Substitutions in an antibody Fv against Bacteroidota HypA

The binder covered one face of the N-terminal helix of the hydrogenase maturation factor HypA, along with a neighbouring strand and nearby loops. All structures and binding outcomes here came from a model, and none was measured.

Target: MHELSVVTSIVKIVQQEVDKIKGKSVLELYLEIGKLSGVEMSSFYFVWPQCINGNILSNTKLFVEEPEGKARCAECETEFYIEKSFDSCPNCKSPFKEIIAGRELKIKKIIIK

Starting Fv: VH: QVQLVQSGAEVKKPGSSVKVSCKASGGTLSSSFISWVRQAPGQGLEWMGWILSLLGVTNYAQKFQGRVIITADESSNTAYMELNSLKSEDTAVYYCAKEKSVPDDDDLILDLDPFDIWGQGTMVTVSS VL: DIVLTQTPLSLPVSLGDQASISCRSSQSSSPFGSSNSLHWYLQKPGQSPKLLIYKVSKRASGVPDRFSGSGSGTDFTLKISRVEAEDLGVYFCSQSDLDFPVTFGAGTKLELK

The two are predicted to dock like this:
Amino acid sequence: MHELSVVTSIVKIVQQEVDKIKGKSVLELYLEIGKLSGVEMSSFYFVWPQCINGNILSNTKLFVEEPEGKARCAECETEFYIEKSFDSCPNCKSPFKEIIAGRELKIKKIIIK
Amino acid sequence: QVQLVQSGAEVKKPGSSVKVSCKASGGTLSSSFISWVRQAPGQGLEWMGWILSLLGVTNYAQKFQGRVIITADESSNTAYMELNSLKSEDTAVYYCAKEKSVPDDDDLILDLDPFDIWGQGTMVTVSS
Amino acid sequence: DIVLTQTPLSLPVSLGDQASISCRSSQSSSPFGSSNSLHWYLQKPGQSPKLLIYKVSKRASGVPDRFSGSGSGTDFTLKISRVEAEDLGVYFCSQSDLDFPVTFGAGTKLELK
């Protein structure tokens, strides 16, 4: 369900970008889907072929990067990798942090012919 | 400049259905999320669902699941919202709204954009 | 569903006053605190809503710079530095994320004393 909405949005944006330059087809598509994005990658890959059938992406090579989660401690500014929302700073044990990487959910590059 | 023009006001009896149209001019509907939002008299805004007709995909708010049908006709550039089994609490103004176009800058974020273009609204009154 | 709580529900002002409207969400749209999907609309009497501020702080086209948005996490604020007669109406905050139904705050009526 969530992954269906994500793929739907990708097809929509790619179609809009192709239309802007009056392109013919999409050769390659590069996505960033961070580990903290909330996207279940097995579900994403299950949904993908269903959603791209018969549209601008039907013959496109897909490349996906999955950036790791990173946070910056709000107290000591230590940067650390994070997997869970309530993980605390490994340096000072503060639960307060800013997520600085891993929430990516975007199109990185589109190769259009 | 995209504009959305909706069908006229309707008076309906409980248990019946209404179908509101939303015609776009100055641009195509097919590659944008089109949402339906209603507002009961003196009340706030309530999202009902969206359609992306490019893919034939709809998403309905749980409250309306089973009663609402959102469709689009690409040949007439028109979206439709049908609400079945009408009740008096369905008395409201019904709006169609188009999401903001993807910016020309480098932010291709996969998120639902806000509604920057709204139809004029269609009053639907349900009374016995 | 994300519940948006606006305060105050009614805000009487004199022309030229500064006005401030708060919107608090019941949760972030993701476990890691994404707040980019928070928007503000103005509905003038007898009119459709109009987009005012999007993605927390970005002004929509044609919106005067006396309007500013700020906030992060679950707490967001709309400010009007000097209220003019054309600013009267009902302000709604809204959240739109692919993971959640679109929701709106109950509205804040900006009205003359």

Numbering is sequential along each chain. Binder residues carry VH or VL, and unprefixed residues belong to HypA. Each design was built on the incumbent, the best design so far.

1. Design 1 changed VH Phe33 to Ser, VH Val102 to Glu, VH Leu108 to Ile and VL Phe32 to Met, and was predicted to perform far worse than the incumbent. No reliable pose emerged. VH Phe33 had lain against Thr8 and Lys12, and VL Phe32 against a patch including Leu36 and Ile82, so losing both rings may have been costly.

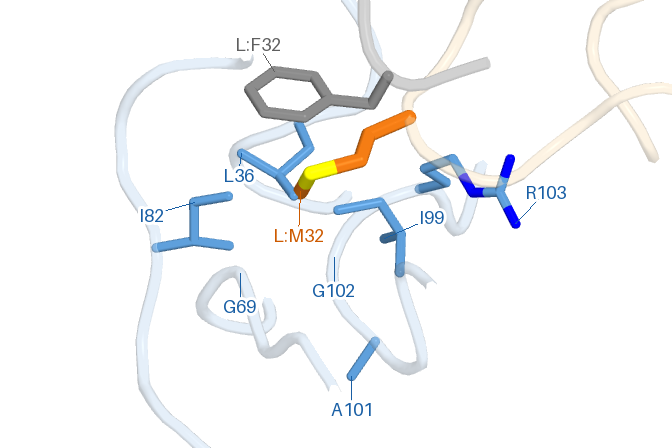
VL Phe32 to Met, overlaid on the earlier pose near Leu36, Ile82 and Arg103, with the old side chain gray, the new one orange and target residues blue. The close-ups each come from a single predicted structure, whose polar contacts are dashed; some don't hold up in repeat predictions, and the text doesn't count them.

2. After VH Phe33 to Ser, VH Val102 to Gln, VH Leu108 to Tyr and VL Gly33 to Asp, the modelled grip was far looser. Again the placement was uncertain. Both designs so far had replaced VH Phe33 with a serine too small to cover the helix, but both had also altered VH positions 102 and 108, leaving the cause open.

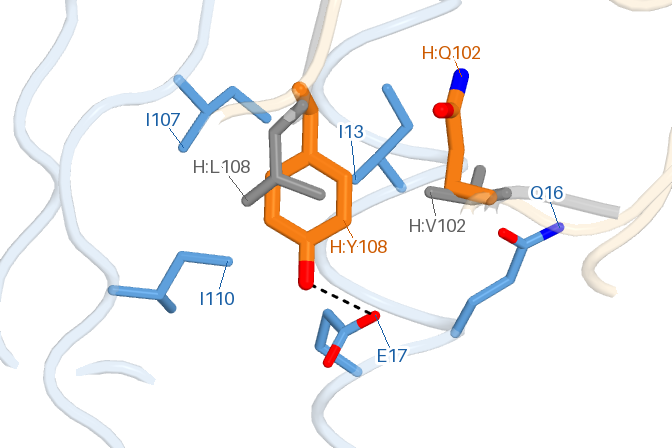
VH Leu108 to Tyr and VH Val102 to Gln, near Ile13, Gln16, Glu17 and Ile107.

3. The variant with VH Leu55 to Ile, VH Leu108 to Gly, VH Ile109 to Thr and VH Leu110 to Ile was predicted to bind far better, and became the incumbent. VH Gly108 gave up packing on Ile13, Glu17 and Ile107 but kept the backbone hydrogen bond to Ile107, while VH Thr109 only grazed Lys106. Both new isoleucines preserved their predecessors' contacts. VH Phe33, VH Trp50 and VH Val57 gained packing on Ser9, Thr8 and Leu4, respectively. A slimmer CDR-H3 perhaps let the Fv settle onto the helix, though no substitution could be credited alone.

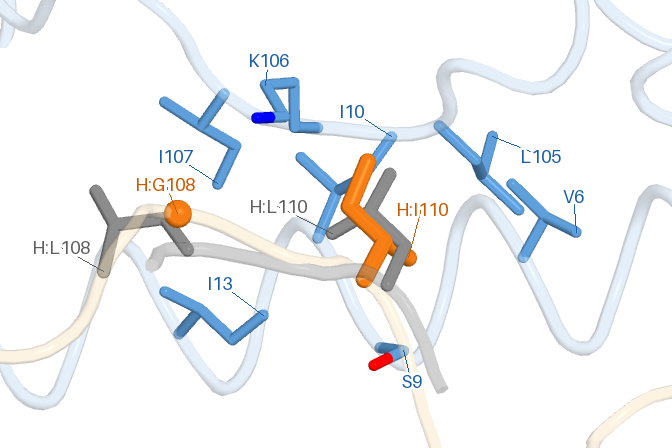
VH Leu110 to Ile and VH Leu108 to Gly, near Ile10, Ile13, Leu105 and Ile107.

4. Introducing VH Val102 to Arg and VL Pro101 to Arg raised predicted binding, and both were carried forward. VH Arg102 retained Ile13 packing and a backbone hydrogen bond to Lys20, but lost Gln16 and sat near the similarly charged Lys12. VL Arg101, like the proline, made no lasting contact. These contacts did not explain the gain, although elsewhere VH Ile110 reached Val6 and the VL Pro31 backbone bonded to Arg103.

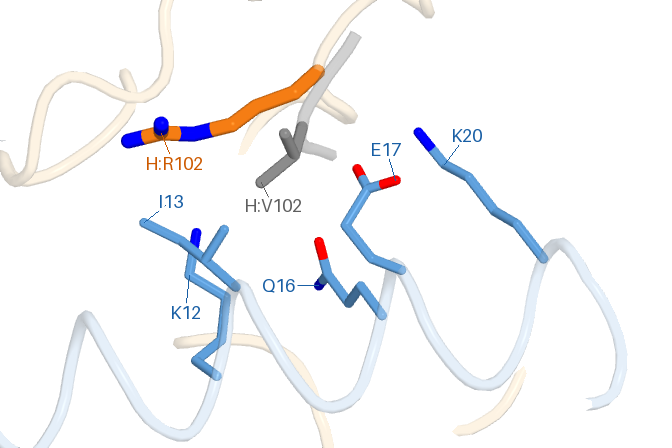
VH Val102 to Arg, near Lys12, Ile13, Gln16 and Lys20.

5. Together, VH Gly108 to Ala, VH Thr109 to Val, VH Asp113 to Tyr and VL Phe32 to Leu seemed unfavorable to modelled binding. VH Ala108 added packing on Ile107 and VH Val109 changed little, but VH Tyr113 forfeited a salt bridge to Lys12. VL Leu32 traded Leu36 and Ser37 for Arg103. Losing the charge pair was one plausible cost.

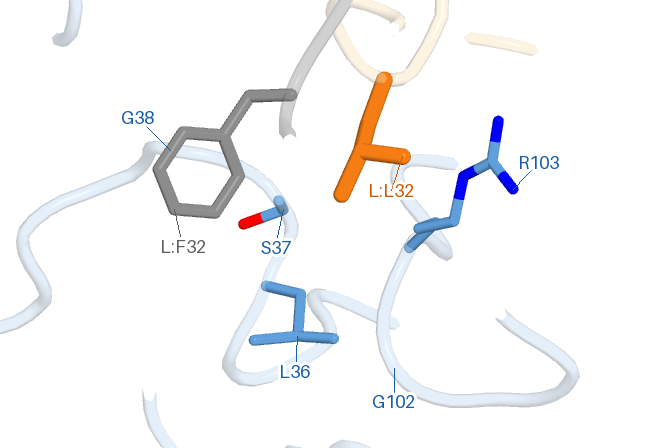
VL Phe32 to Leu, near Leu36, Ser37 and Arg103.

6. With VH Ser32 to Lys, VH Trp50 to Tyr, VH Thr109 to Ile and VH Ile110 to Thr, the Fv ranked far below the incumbent in predicted binding. VH Ile109 took over the hydrophobic site and Leu105 backbone bond formerly held by VH Ile110, suggesting that the loop had slipped by one residue. VH Thr110 packed only on Leu105, VH Tyr50 lost Thr8, and VH Lys32 merely brushed Gln16.

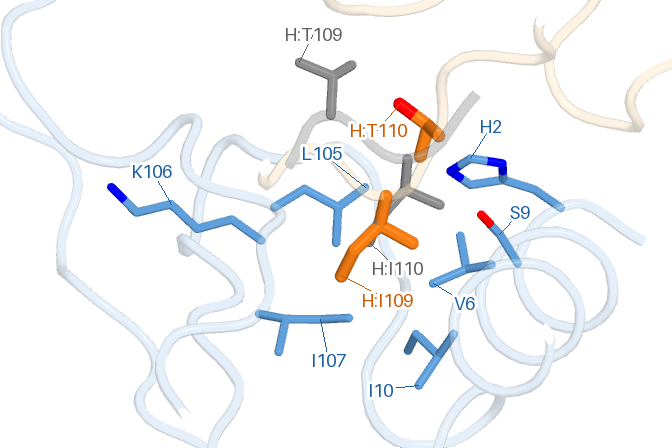
VH Thr109 to Ile and VH Ile110 to Thr, near Val6, Ile10 and Leu105, with the old binder overlaid on the new pose.

7. The form with VH Ser31 to His and VH Leu52 to Ile was predicted to perform on a par with the incumbent, which stayed. VH His31 added Gln15 packing and a hydrogen bond to Asp19. However, VH Ile52 lost Thr8, as did VH Trp50 and VH Val57. The gains and losses may have cancelled.

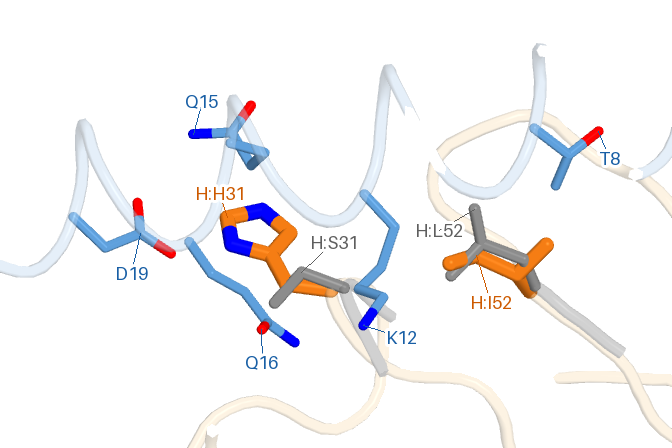
VH Ser31 to His and VH Leu52 to Ile, near Thr8, Lys12, Gln15 and Asp19.

8. After VH Ser32 to Gly, VH Leu54 to Asp, VH Glu99 to Leu and VH Gly108 to Ala, the Fv was expected to hold on far more loosely. There was no dependable pose to inspect. Leucine could not replace the salt bridge from VH Glu99 to Lys12, and aspartate put a charge where VH Leu54 had rested on Gln15. Either might have contributed.

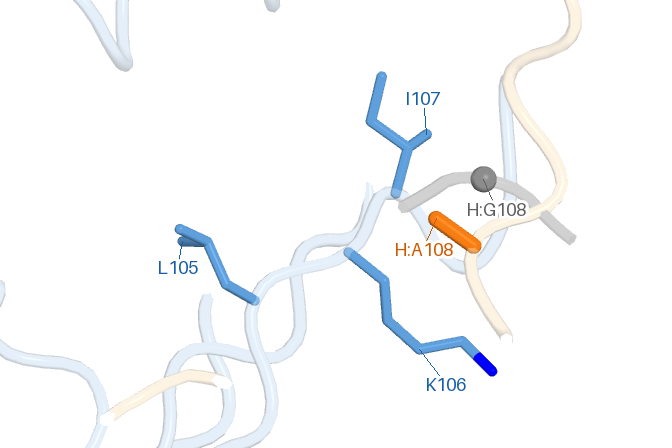
VH Gly108 to Ala, overlaid on the earlier pose beside Leu105, Lys106 and Ile107.

9. The variant carrying VH Ser32 to Gly, VH Ile55 to Asp, VH Asp107 to Tyr and VH Gly108 to Ser bound far worse in the model. VH Tyr107 gained packing on Glu17, Ile107 and Ile110, and VH Ser108 kept the backbone bond. But VH Asp55 abandoned Val11 and Cys51 and scarcely reached Thr8, probably because a carboxylate suited that largely nonpolar patch poorly. VL Asp99 also lost its hydrogen bonds to His2 and Ser5.

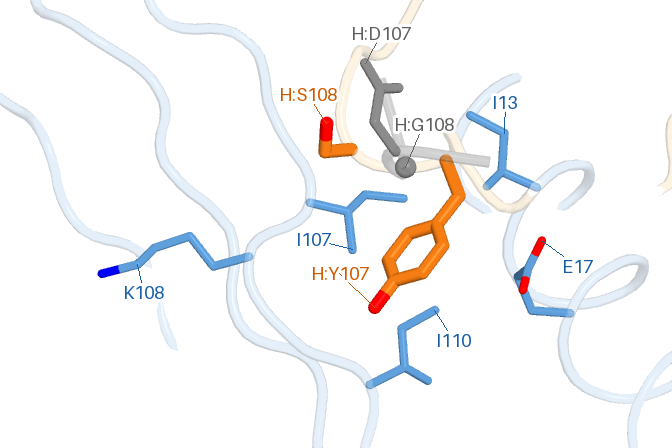
VH Asp107 to Tyr and VH Gly108 to Ser, near Glu17, Ile107 and Ile110, with the old binder overlaid on the new pose.

10. Introducing VH Ser31 to Tyr, VH Glu99 to Trp, VH Ile110 to Trp and VL Asp99 to Tyr sharply lowered predicted binding. The model found no convincing arrangement. Large rings may have crowded the interface, particularly where VH Ile110 had fitted among Val6, Ile10 and Leu105, and one acidic partner of Lys12 was gone.

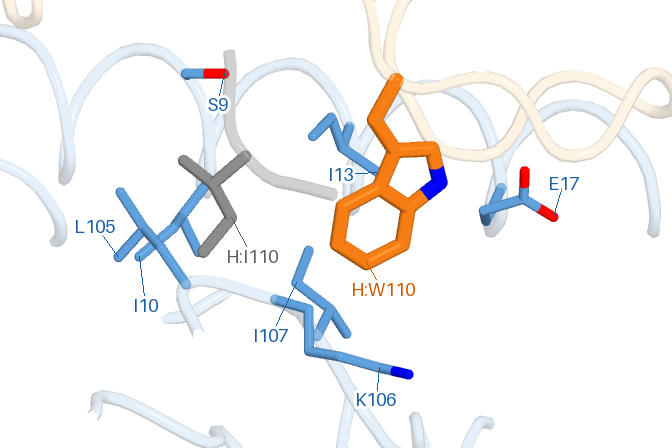
VH Ile110 to Trp, overlaid on the earlier pose near Ile10, Leu105 and Ile107.

11. VH Arg102 to Met with VL Asp99 to Asn appeared unfavorable to computed binding. VL Asn99 reproduced the aspartate's contacts with His2 and Ser5. VH Met102 kept Ile13 but lost the backbone bond to Lys20, and VL Pro31 lost its bond to Arg103. Removing the like charge beside Lys12 evidently did not compensate.

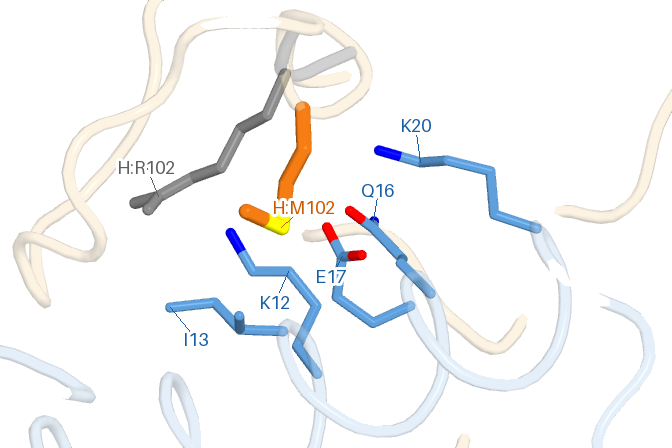
VH Arg102 to Met, near Lys12, Ile13 and Lys20.

12. With VH Thr109 to Trp and VL Phe32 to His, predicted binding ranked alongside that of the incumbent, which was retained. The tryptophan spread across Arg103 to Lys106, where threonine had made little contact. The histidine left Leu36 and Ser37 and only skimmed Arg103. Either both positions were tolerant or the effects offset each other.

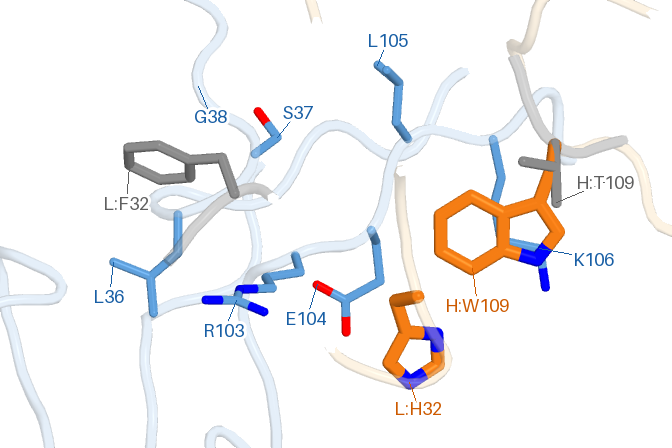
VH Thr109 to Trp and VL Phe32 to His, near Leu36, Ser37 and Arg103 to Lys106.

13. The form with VH Phe33 to Asp and VH Ile55 to Asn performed worse in the prediction. VH Asp33 formed a salt bridge with Lys12, but VH Asp113 lost its own. VH Asn55 hydrogen-bonded to Thr8. These polar contacts apparently did not repay the packing lost on Thr8, Ser9, Val11 and Cys51.

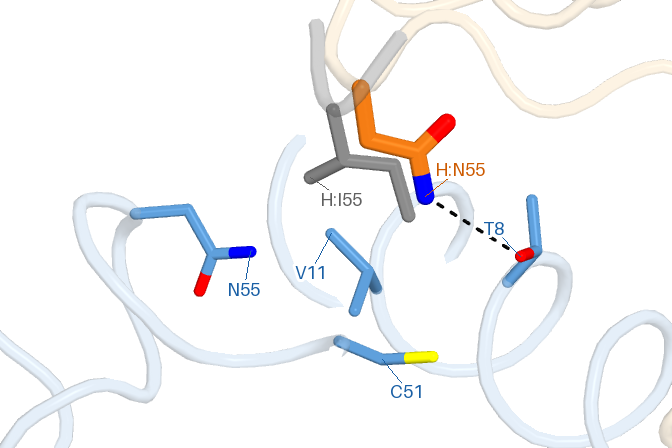
VH Ile55 to Asn, near Thr8, Val11 and Cys51.

14. After VH Leu54 to His and VL Pro31 to Tyr, the computed hold was looser. VH His54 hydrogen-bonded to Gln15 and touched Asn55, while VH Ile55 shifted from Cys51 to Asn55. VL Tyr31 packed on Leu36, Ser85 and Arg103 but lacked the proline's backbone bond, and VL Phe32 lost Leu36. The new contacts may simply have displaced better ones.

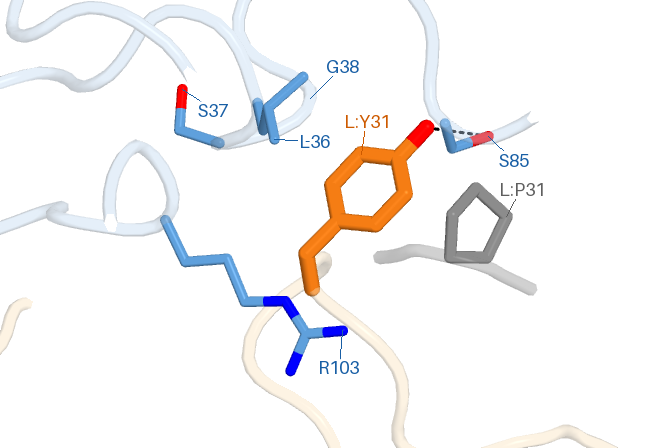
VL Pro31 to Tyr, near Leu36, Ser85 and Arg103, with the old binder overlaid on the new pose.

15. The variant with VH Ser31 to Leu, VH Arg102 to Val, VL Pro31 to Lys and VL Leu98 to Glu was predicted to bind far worse. VH Leu31 added Gln15 packing and VL Glu98 kept His2, but VH Val102 and VL Lys31 made no stable contacts. The lysine may have been repelled by Arg103. CDR-H2 also lost packing on Thr8 and Val11.

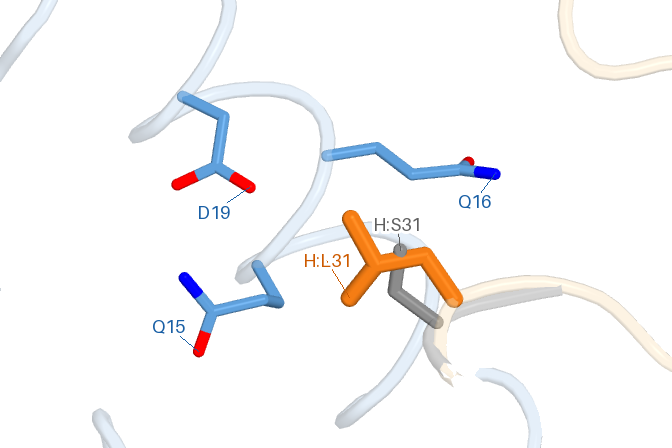
VH Ser31 to Leu, near Gln15, Gln16 and Asp19.

The best overall was design 4, which included the substitutions of design 3. It had a confidently modelled interface and was predicted to bind far better than the starting Fv.

Final Fv: VH: QVQLVQSGAEVKKPGSSVKVSCKASGGTLSSSFISWVRQAPGQGLEWMGWILSLIGVTNYAQKFQGRVIITADESSNTAYMELNSLKSEDTAVYYCAKEKSRPDDDDGTIDLDPFDIWGQGTMVTVSS VL: DIVLTQTPLSLPVSLGDQASISCRSSQSSSPFGSSNSLHWYLQKPGQSPKLLIYKVSKRASGVPDRFSGSGSGTDFTLKISRVEAEDLGVYFCSQSDLDFRVTFGAGTKLELK

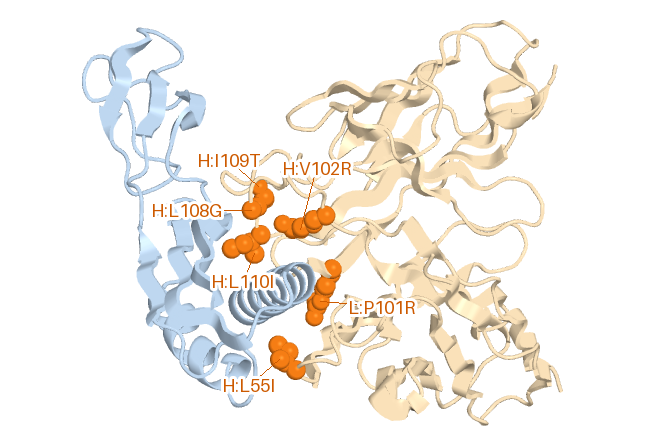
The final complex, with HypA pale blue, the Fv pale orange and side chains differing from the start as orange spheres.

With the caveat that no substitution was tested alone, the predictions favored nonpolar cover on the helix around Thr8 and Val11, supplied by VH Phe33, VH Trp50, VH Leu52, VH Ile55 and VH Val57. They favored acids facing the lysines: VH Glu99 and VH Asp113 at Lys12, and VH Asp104 at Lys20. Along the strand, they favored backbone pairing through a small VH Gly108 and an aliphatic VH Ile110 seated against Val6, Ile10 and Leu105. VH Arg102, VL Pro31 near Arg103 and VL Asp99 at His2 completed the preferred set, while VH positions 31 and 109 appeared able to take larger side chains.

The predictions argued against polar residues at VH positions 33 and 55, against removing an acidic partner of Lys12, and against threonine or tryptophan at VH position 110. Extra contacts at the rim did not improve predicted binding when packing on the helix was lost.